Our target was a bacterial OsmC family protein.

Target sequence: MSTSLRTYETHARTTPVFGRVLVSSRNHHIVVDGPVGNGCPGEALTPPEIFLGAVASCGAELISVIARDEKVPLGGVEVTVTGSVDRSRQPRTDVTLFNSVHVDITLSGTDGAKAAALVEGFKRR

Starting minibinder: GSTFSMTYNGIAFLAFVFNRFAGPDPDDEDVEELYELLDESEDGSEEGDDEMLELMERIYEKYPHRYSPHMRAFFSFLLEQARSFLEAQRQ

This is the structural model for those sequences.
């Protein structure tokens, strides 16, 4: 694979159930849904939750990679990402952006000084 | 275990996403300054928002060859939304 360009492709298609969408990439599939308030089933993660989940999982994976590469003992990583929306403070009514995002990272199985170093490494990469 | 927390306002969060996808060049003064502002904004402060937007715009314009046409359209949209977001916060 070229070191200068990487391409990712995903597909999303609607299903006969309003709001229920099938998303796929390569041979993997997930169901994405919407809130009940929009008439959706409310039985799967919504697009904003999937986006925040990508942020959280990227953080957890990167911290684990740094720990492995630097030979720091690490028992586990938990990342919680909370996005807040204030509709009265949006630039457009047809666009919704997070007004704030809060990130909590919990590391287990390592000491506090090493944990802080891992999180700093995550922030820089 | 140990717990760490960061809070980013909307502009700072867009800068965080921008840094992740723009592939920072560690030798670039604008990229380094953006990292510093982002680090200072982990308490949700809006103080550096204007500078962050300016830095993102300069970095985006400085390296146009780094992005495909699709990525250029995406970053242009992102920066336009960030500017609109800043104006809405100021009222």

All the structures and binding effects here are computed estimates, which experiments would still have to confirm.

The first variant carried G1S and N19V. The binder's Gly1, at its very tip, only grazed the target's Leu107, and Asn19, in its first helix, had no lasting contact. In the model, the pair left the binder better at binding, and this became the current lead. Ser1 rested against the target's Ser108, while Val19 made no lasting contact either. Elsewhere, the binder's Arg20 gained a hydrogen bond to the backbone of target Phe122, and its Glu32 lost a salt bridge to Arg124. The serine may have added a little contact, though the valine could have acted indirectly.

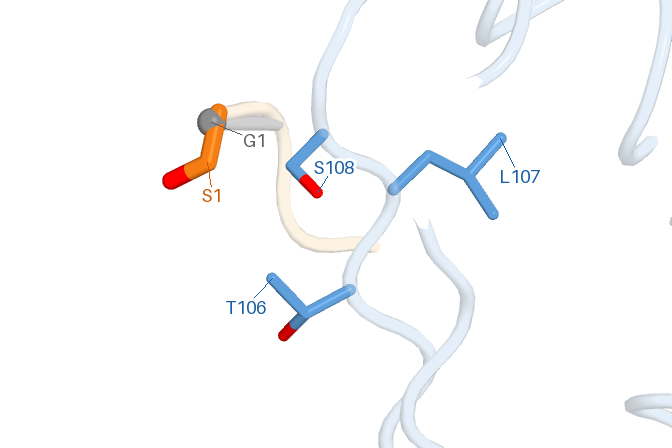
G1S near the target's Leu107 and Ser108, with the old residue in gray, the new in orange and the target in blue. In every panel, a dashed line is a polar contact in that particular model; a bond that most other predictions lack is treated as absent in the text.

Next came S5T and F13Y. Ser5, on the binder's strand, hydrogen-bonded to the target's Asp104, and Phe13, in the first helix, nestled against its Phe51, Val55 and Val101. Predicted binding deteriorated, so the current lead stayed. Thr5 kept the hydrogen bond and added contact with His102. Tyr13 still touched Val101, but left Phe51 and Val55 for Phe98, bonding to its backbone. Perhaps the hydroxyl drew the ring off a hydrophobic patch that suited it, although the threonine may share the blame.

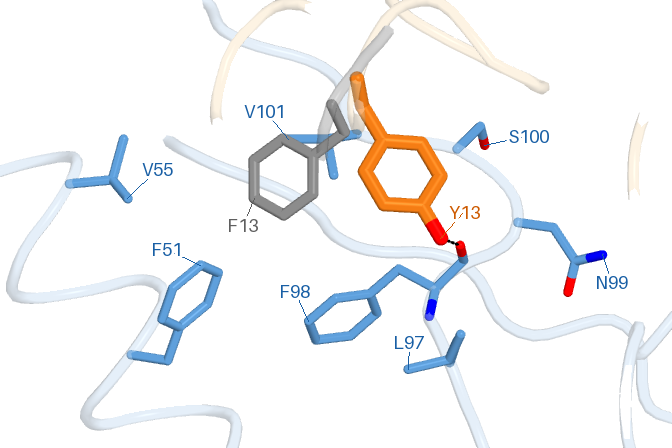
F13Y among the target's Phe51, Val55, Phe98 and Val101.

S5Q and T7L changed two positions on the same face of the binder's strand, where Ser5 hydrogen-bonded to the target's Asp104 and Thr7 to its His102. Introducing them raised predicted binding, and both were kept. Gln5 preserved the bond to Asp104 and lay against that residue and His102, while Leu7 traded its predecessor's hydrogen bond for packing on the histidine. The binder's Tyr8, Glu80 and Gln81 also picked up target Val103, Arg92 and Leu97, respectively. Longer side chains plausibly covered the neighboring target strand more fully.

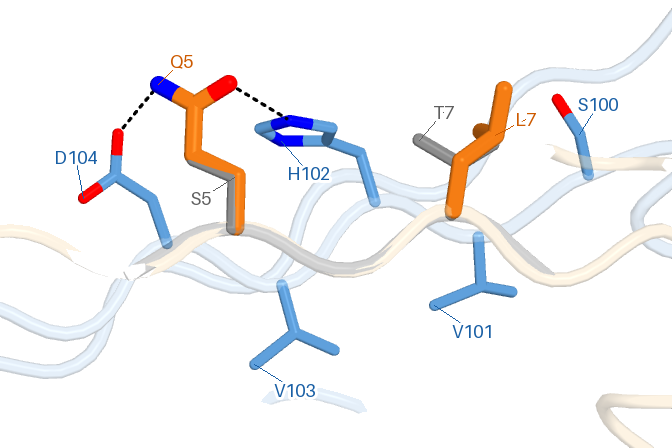
S5Q and T7L beside the target's His102 and Asp104.

Then we had T3V and R20E. The binder's Thr3 hydrogen-bonded to the target's Thr106, and Arg20 now only brushed target Phe122, Lys123 and Arg125. Swapped into the current lead, these mutations severely impaired predicted binding and were dropped. No reliable pose emerged, so we had no new contacts to read. Valine lacks threonine's hydroxyl, and glutamate reverses arginine's charge; either change might have mattered.

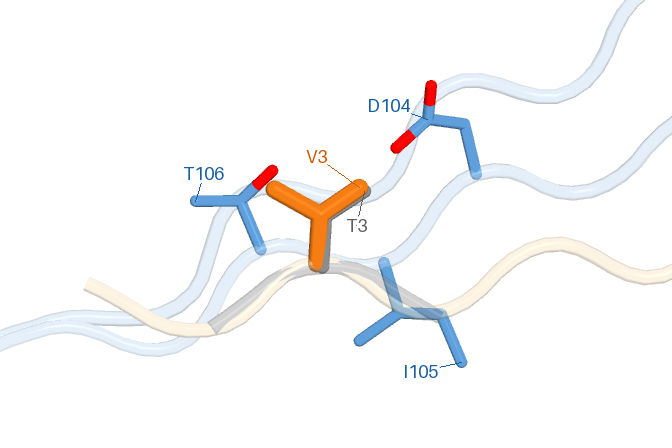
T3V with the target's Asp104, Ile105 and Thr106.

The following variant combined Q5R and D39L. Gln5 lay on the target's His102 and bonded to Asp104. Asp39, in the binder's second helix, formed a salt bridge with target Arg124 but sat near the like-charged Glu120. The substitutions sharply reduced predicted affinity, and the current lead stood. The model could not place this binder with confidence. Leucine would remove any repulsion but also the salt bridge, and arginine may have fitted the strand poorly despite the aspartate opposite.

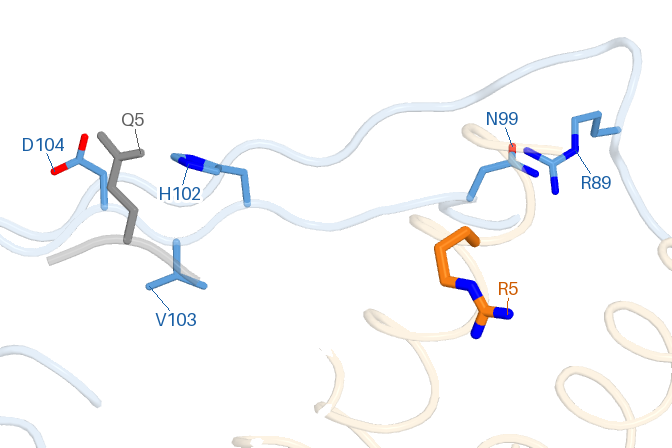
Q5R, laid onto the earlier design's pose, near the target's His102 and Asp104.

Now take M6V and E42Y. The binder's Met6 paired backbones with the target's Val103 and packed against both Val103 and Lys123. Glu42, in a binder loop, leaned on that same lysine and formed a salt bridge with it. This sequence was predicted to bind far more loosely and was set aside. Its position on the target was uncertain. A short valine and an uncharged tyrosine could each have weakened the hold on Lys123.

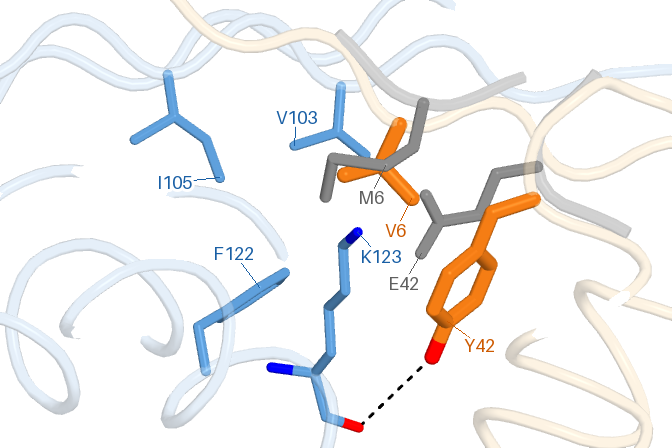
M6V and E42Y around the target's Val103 and Lys123.

Y8L and Y35D replaced two of the binder's tyrosines. Tyr8, on the strand, paired backbones with the target's Val101 and rested on Val103; Tyr35, in the second helix, lay against target Arg124. In the model, the pair left the binder much worse at binding, and neither was retained. There was no trustworthy pose. Aspartate facing arginine sounds attractive, but both mutations removed a broad ring, and that packing surface may have counted for more.

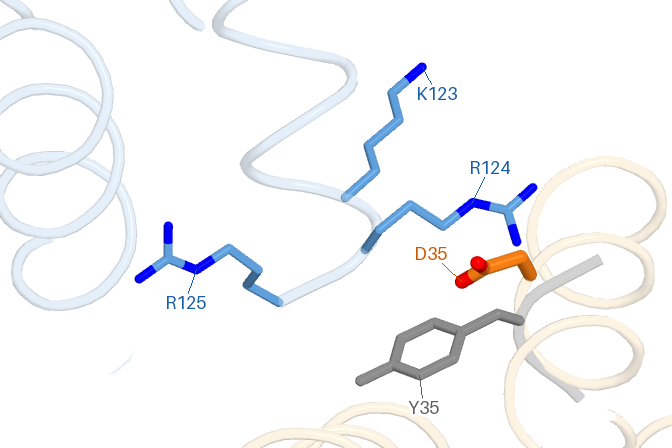
Y35D, laid onto the earlier design's pose, by the target's Lys123, Arg124 and Arg125.

F4G and M6L both sat on the binder's strand. Phe4 paired backbones with the target's Ile105 and set its ring against Ala115, Ala116 and Val119 on a target helix, while Met6 touched Val103 and Lys123. Predicted binding deteriorated steeply, leaving the current lead in place. The model settled on no convincing arrangement. Glycine removes the whole ring and makes a strand more flexible, which could explain the loss, but we cannot separate it from the leucine.

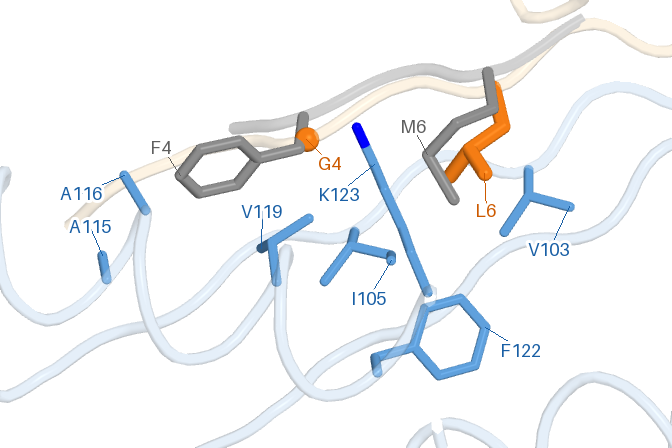
F4G and M6L with the target's Val103, Ala115, Ala116, Val119 and Lys123.

D39E and E42V altered two acidic binder residues: Asp39, bridged to the target's Arg124, and Glu42, bridged to its Lys123. Introducing them greatly lowered predicted binding, so they went no further. Glu39 kept the Arg124 bridge, stayed near Glu120 and added packing on Lys123. Val42 scarcely reached the lysine. Losing that charge pair seems the likeliest cause, and fresh contacts from binder Met6 to target Phe122 and from Phe13 to Val55 did not compensate.

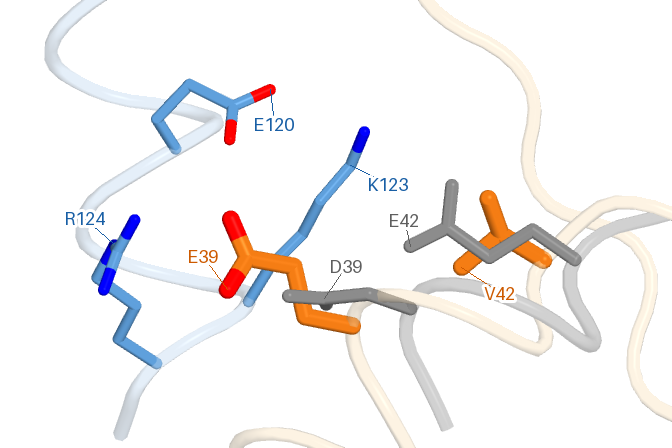
D39E and E42V facing the target's Glu120, Lys123 and Arg124.

S2V and Q81S lay far apart in the binder. Ser2 paired backbones with the target's Leu107, and Gln81, in the fourth helix, packed against target Arg92 and Leu97. Swapped in together, they boosted predicted binding, giving a new current lead. Val2 kept the pairing and reached Ala115. Ser81 stayed on Leu97 and hydrogen-bonded to Arg92, which the binder's Phe77 and Glu80 now packed against too. Valine's preference for strands may have helped, as may a smaller residue letting the helix settle around the arginine.

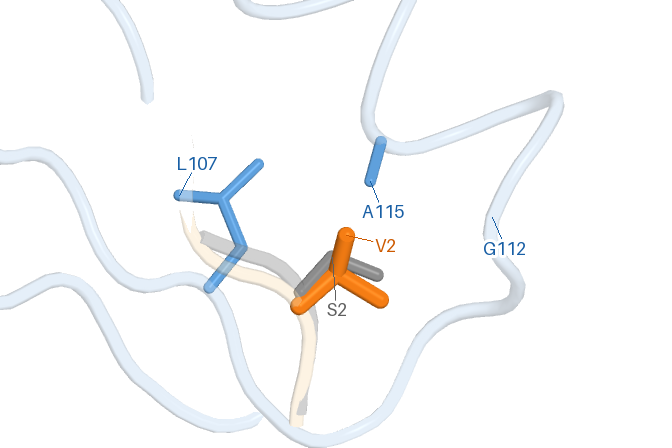
S2V with the target's Leu107, Gly112 and Ala115.

R20K and Y35F were conservative mutations. In the current lead, Arg20 bonded to the backbone of the target's Lys123 and lay on Arg125, while Tyr35 touched target Lys123 and Arg124. The substitutions enhanced predicted affinity, and both were carried forward. Lys20 bonded to the backbone of Phe122 instead and remained on Arg125; Phe35 touched only Arg124. These contacts do not really explain the gain, though they suggest that the hydroxyl at position 35 was dispensable.

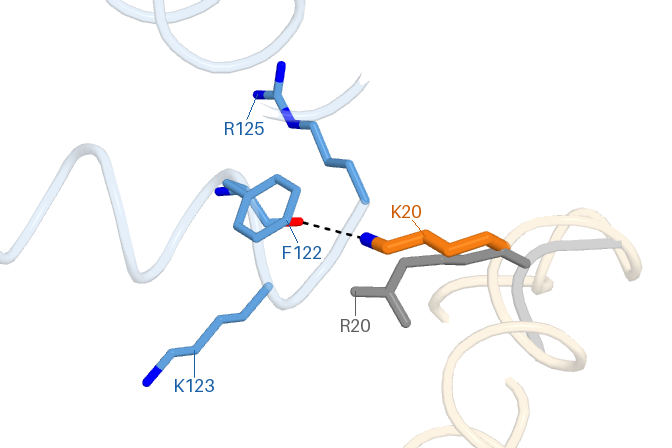
R20K beside the target's Phe122, Lys123 and Arg125.

F4W and F13W enlarged two binder rings. Phe4 sat on the target's Ala115, Ala116 and Val119, and Phe13 on its Phe51 and Val101. This sequence was predicted to bind more loosely and was not adopted. Both tryptophans kept the old partners, with Trp4 adding Leu107 and Trp13 adding Val55, but the binder's Val2 lost Ala115. The extra bulk may have crowded the site. Touching more residues need not mean fitting better.

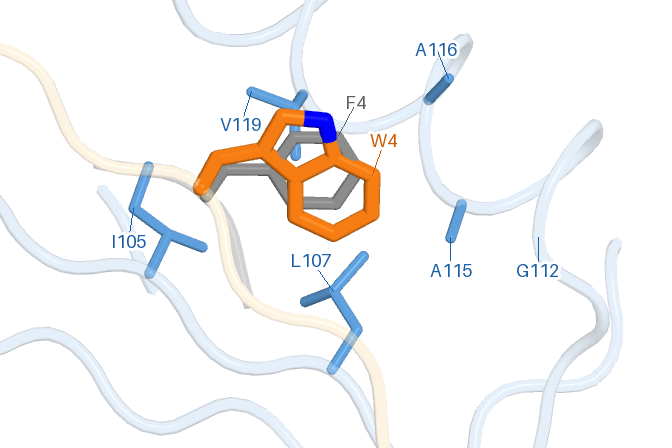
F4W against the target's Leu107, Ala115, Ala116 and Val119.

With V2N and M6I we were back on the binder's strand, where Val2 touched the target's Ala115 and Met6 its Val103 and Lys123. In the model, these left the binder far worse at binding, and the current lead was unchanged. Both positions kept their backbone pairing, and Asn2 still touched Ala115, but Ile6 lost methionine's side-chain contacts. A residue that branches close to the backbone probably could not reproduce methionine's flexible reach, though asparagine is also a poorer strand former than valine.

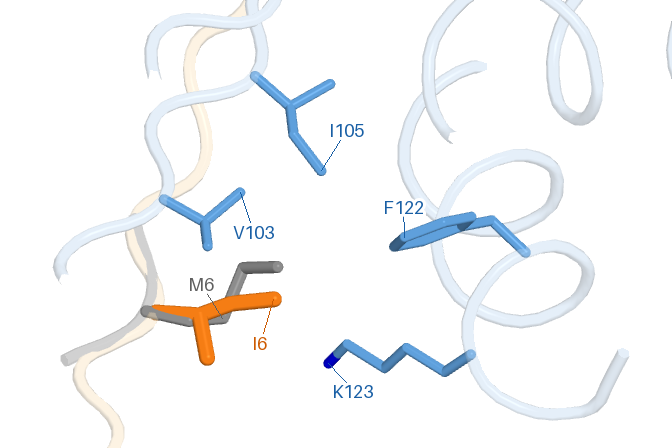
M6I with the target's Val103, Ile105, Phe122 and Lys123.

Y8M came with L55A. The binder's Tyr8 paired with the target's Val101 and covered Val103, whereas Leu55, in its third helix, had no lasting target contact. Predicted binding deteriorated heavily, and both mutations were discarded. Met8 kept the backbone pairing but lost Val103, and Ala55 remained off the interface. Binder residues Val2, Asp39 and Ser81 also lost interactions. The missing ring might account for this, or trimming the leucine might have loosened the binder's own fold.

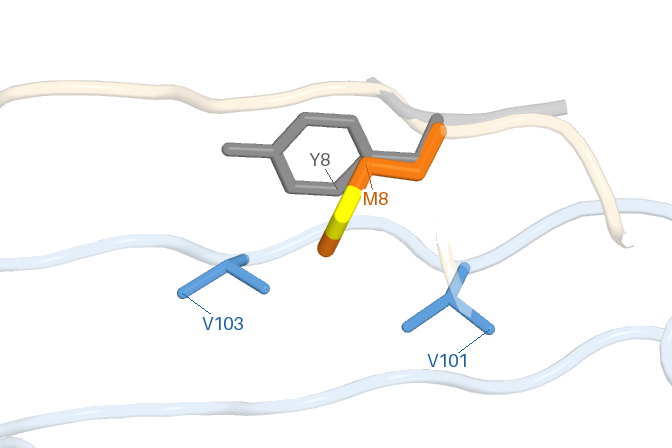
Y8M next to the target's Val101 and Val103.

M6R and S84R put arginines in place of the binder's Met6, which packed on target Val103 and Lys123, and Ser84, which touched target Pro91 from the fourth helix. Introducing them lowered predicted binding drastically, so we stayed with the current lead. No dependable pose was found. Arginine at position 6 would bring a positive charge against a valine and a lysine, presumably a poor match, and at position 84 it may have been too bulky.

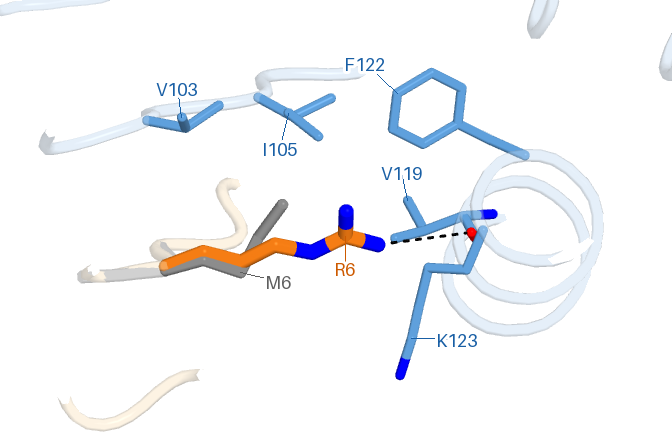
M6R near the target's Val103, Val119, Phe122 and Lys123.

Consider next E42S and F85K. The binder's Glu42 formed its salt bridge with target Lys123, and Phe85, in the fourth helix, lay across the target's Pro91 and Leu97. Swapped into the current lead, the pair badly impaired predicted binding and was rejected. Ser42 had no lasting contact, and Lys85 only skimmed Pro91. The binder's Asp39 picked up Lys123, but Phe77 and Ser81 lost their interactions with target Arg92. Both the lost charge pair and the lost hydrophobic cover could have contributed.

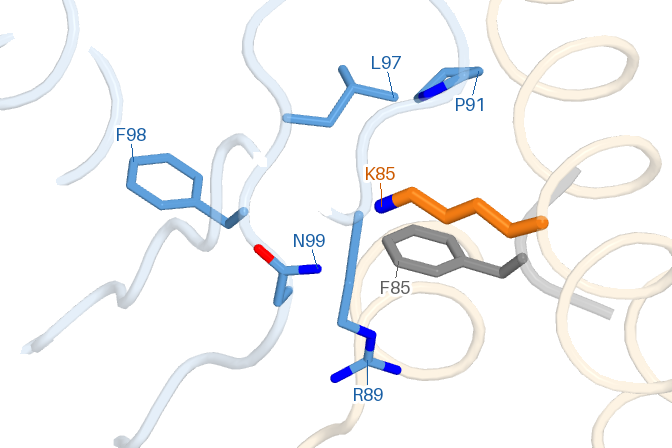
F85K by the target's Arg89, Pro91 and Leu97.

Y8W and G10Y lay where the binder's strand ran into its first helix. Tyr8 paired with the target's Val101 and packed on Val103, and Gly10 paired backbones with target Asn99. The substitutions strongly reduced predicted affinity and were not kept. All those contacts survived, and Tyr10 even reached Leu97. However, the binder's Val2, Phe77 and Ser81 lost interactions with target Ala115, Val95 and Arg92, respectively. The added bulk may have shifted the binder, or the junction may have needed glycine's backbone freedom.

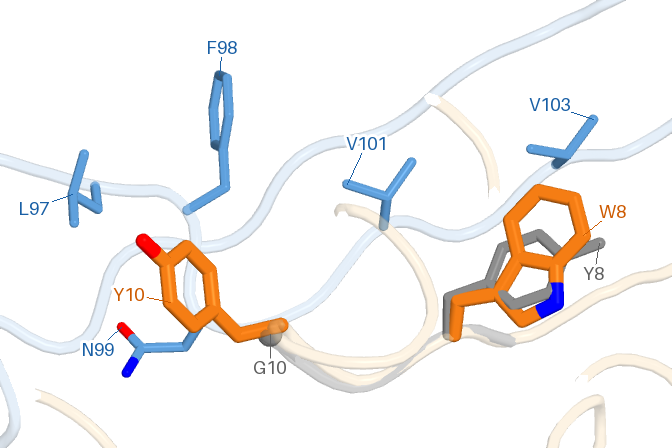
Y8W and G10Y along the target's Leu97, Asn99, Val101 and Val103.

Another variant paired K20L with E36Q. The binder's Lys20 bonded to the backbone of target Phe122 and rested on Arg125, while Glu36, in the second helix, had no lasting contact. This sequence was predicted to bind much more loosely, and the current lead remained. The model gave no credible placement. Leucine's side chain cannot donate lysine's hydrogen bond, a plausible cause, though removing a negative charge at position 36 might also have mattered.

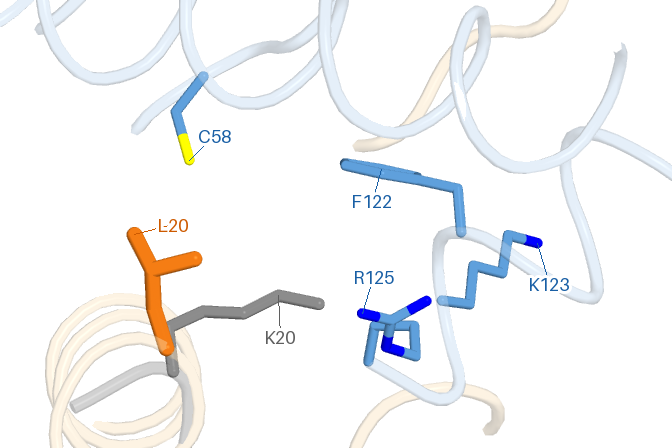
K20L with the target's Phe122, Lys123 and Arg125.

The best design overall was therefore the variant that added R20K and Y35F to the earlier G1S, N19V, S5Q, T7L, S2V and Q81S. Its predicted binding was far better than the starting design's, and its interface was modelled with confidence.

Final sequence: SVTFQMLYNGIAFLAFVFVKFAGPDPDDEDVEELFELLDESEDGSEEGDDEMLELMERIYEKYPHRYSPHMRAFFSFLLESARSFLEAQRQ

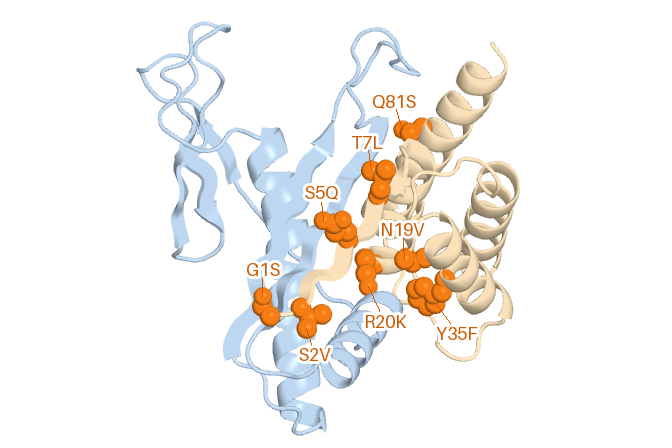
The final complex, with the target in pale blue, the binder in pale orange and the side chains that differ from the start as orange spheres.

So what does this target want? Since mutations always came in pairs, each preference is an inference. The predictions favor a binder strand whose positions 2, 4, 6 and 8, followed by Gly10, pair backbones with the target from Leu107 to Asn99. One face should be hydrophobic, with Val2 and Phe4 against the target's helix, Met6 between target Val103 and Lys123, and Tyr8 on Val103. On the other face, they favor Thr3 and Gln5 bonding to target Thr106 and Asp104, and Leu7 covering His102.

Around that strand, they favor phenylalanines at binder positions 13, 16, 35 and 85, against target Phe51, Phe122, Arg124 and Pro91, respectively. The binder's Lys20 supplies a hydrogen bond to the target backbone, a small Ser81 bonds to target Arg92, and acidic residues at 39, 42 and 80 meet target Arg124, Lys123 and Arg92.

The predictions argue against replacing the binder's Met6, Tyr8 or Glu42, since every variant that did so fared far worse. They also discourage larger or more polar rings at position 13, glycine or tryptophan at 4, bulk at 10, and giving up the positive hydrogen-bond donor at 20.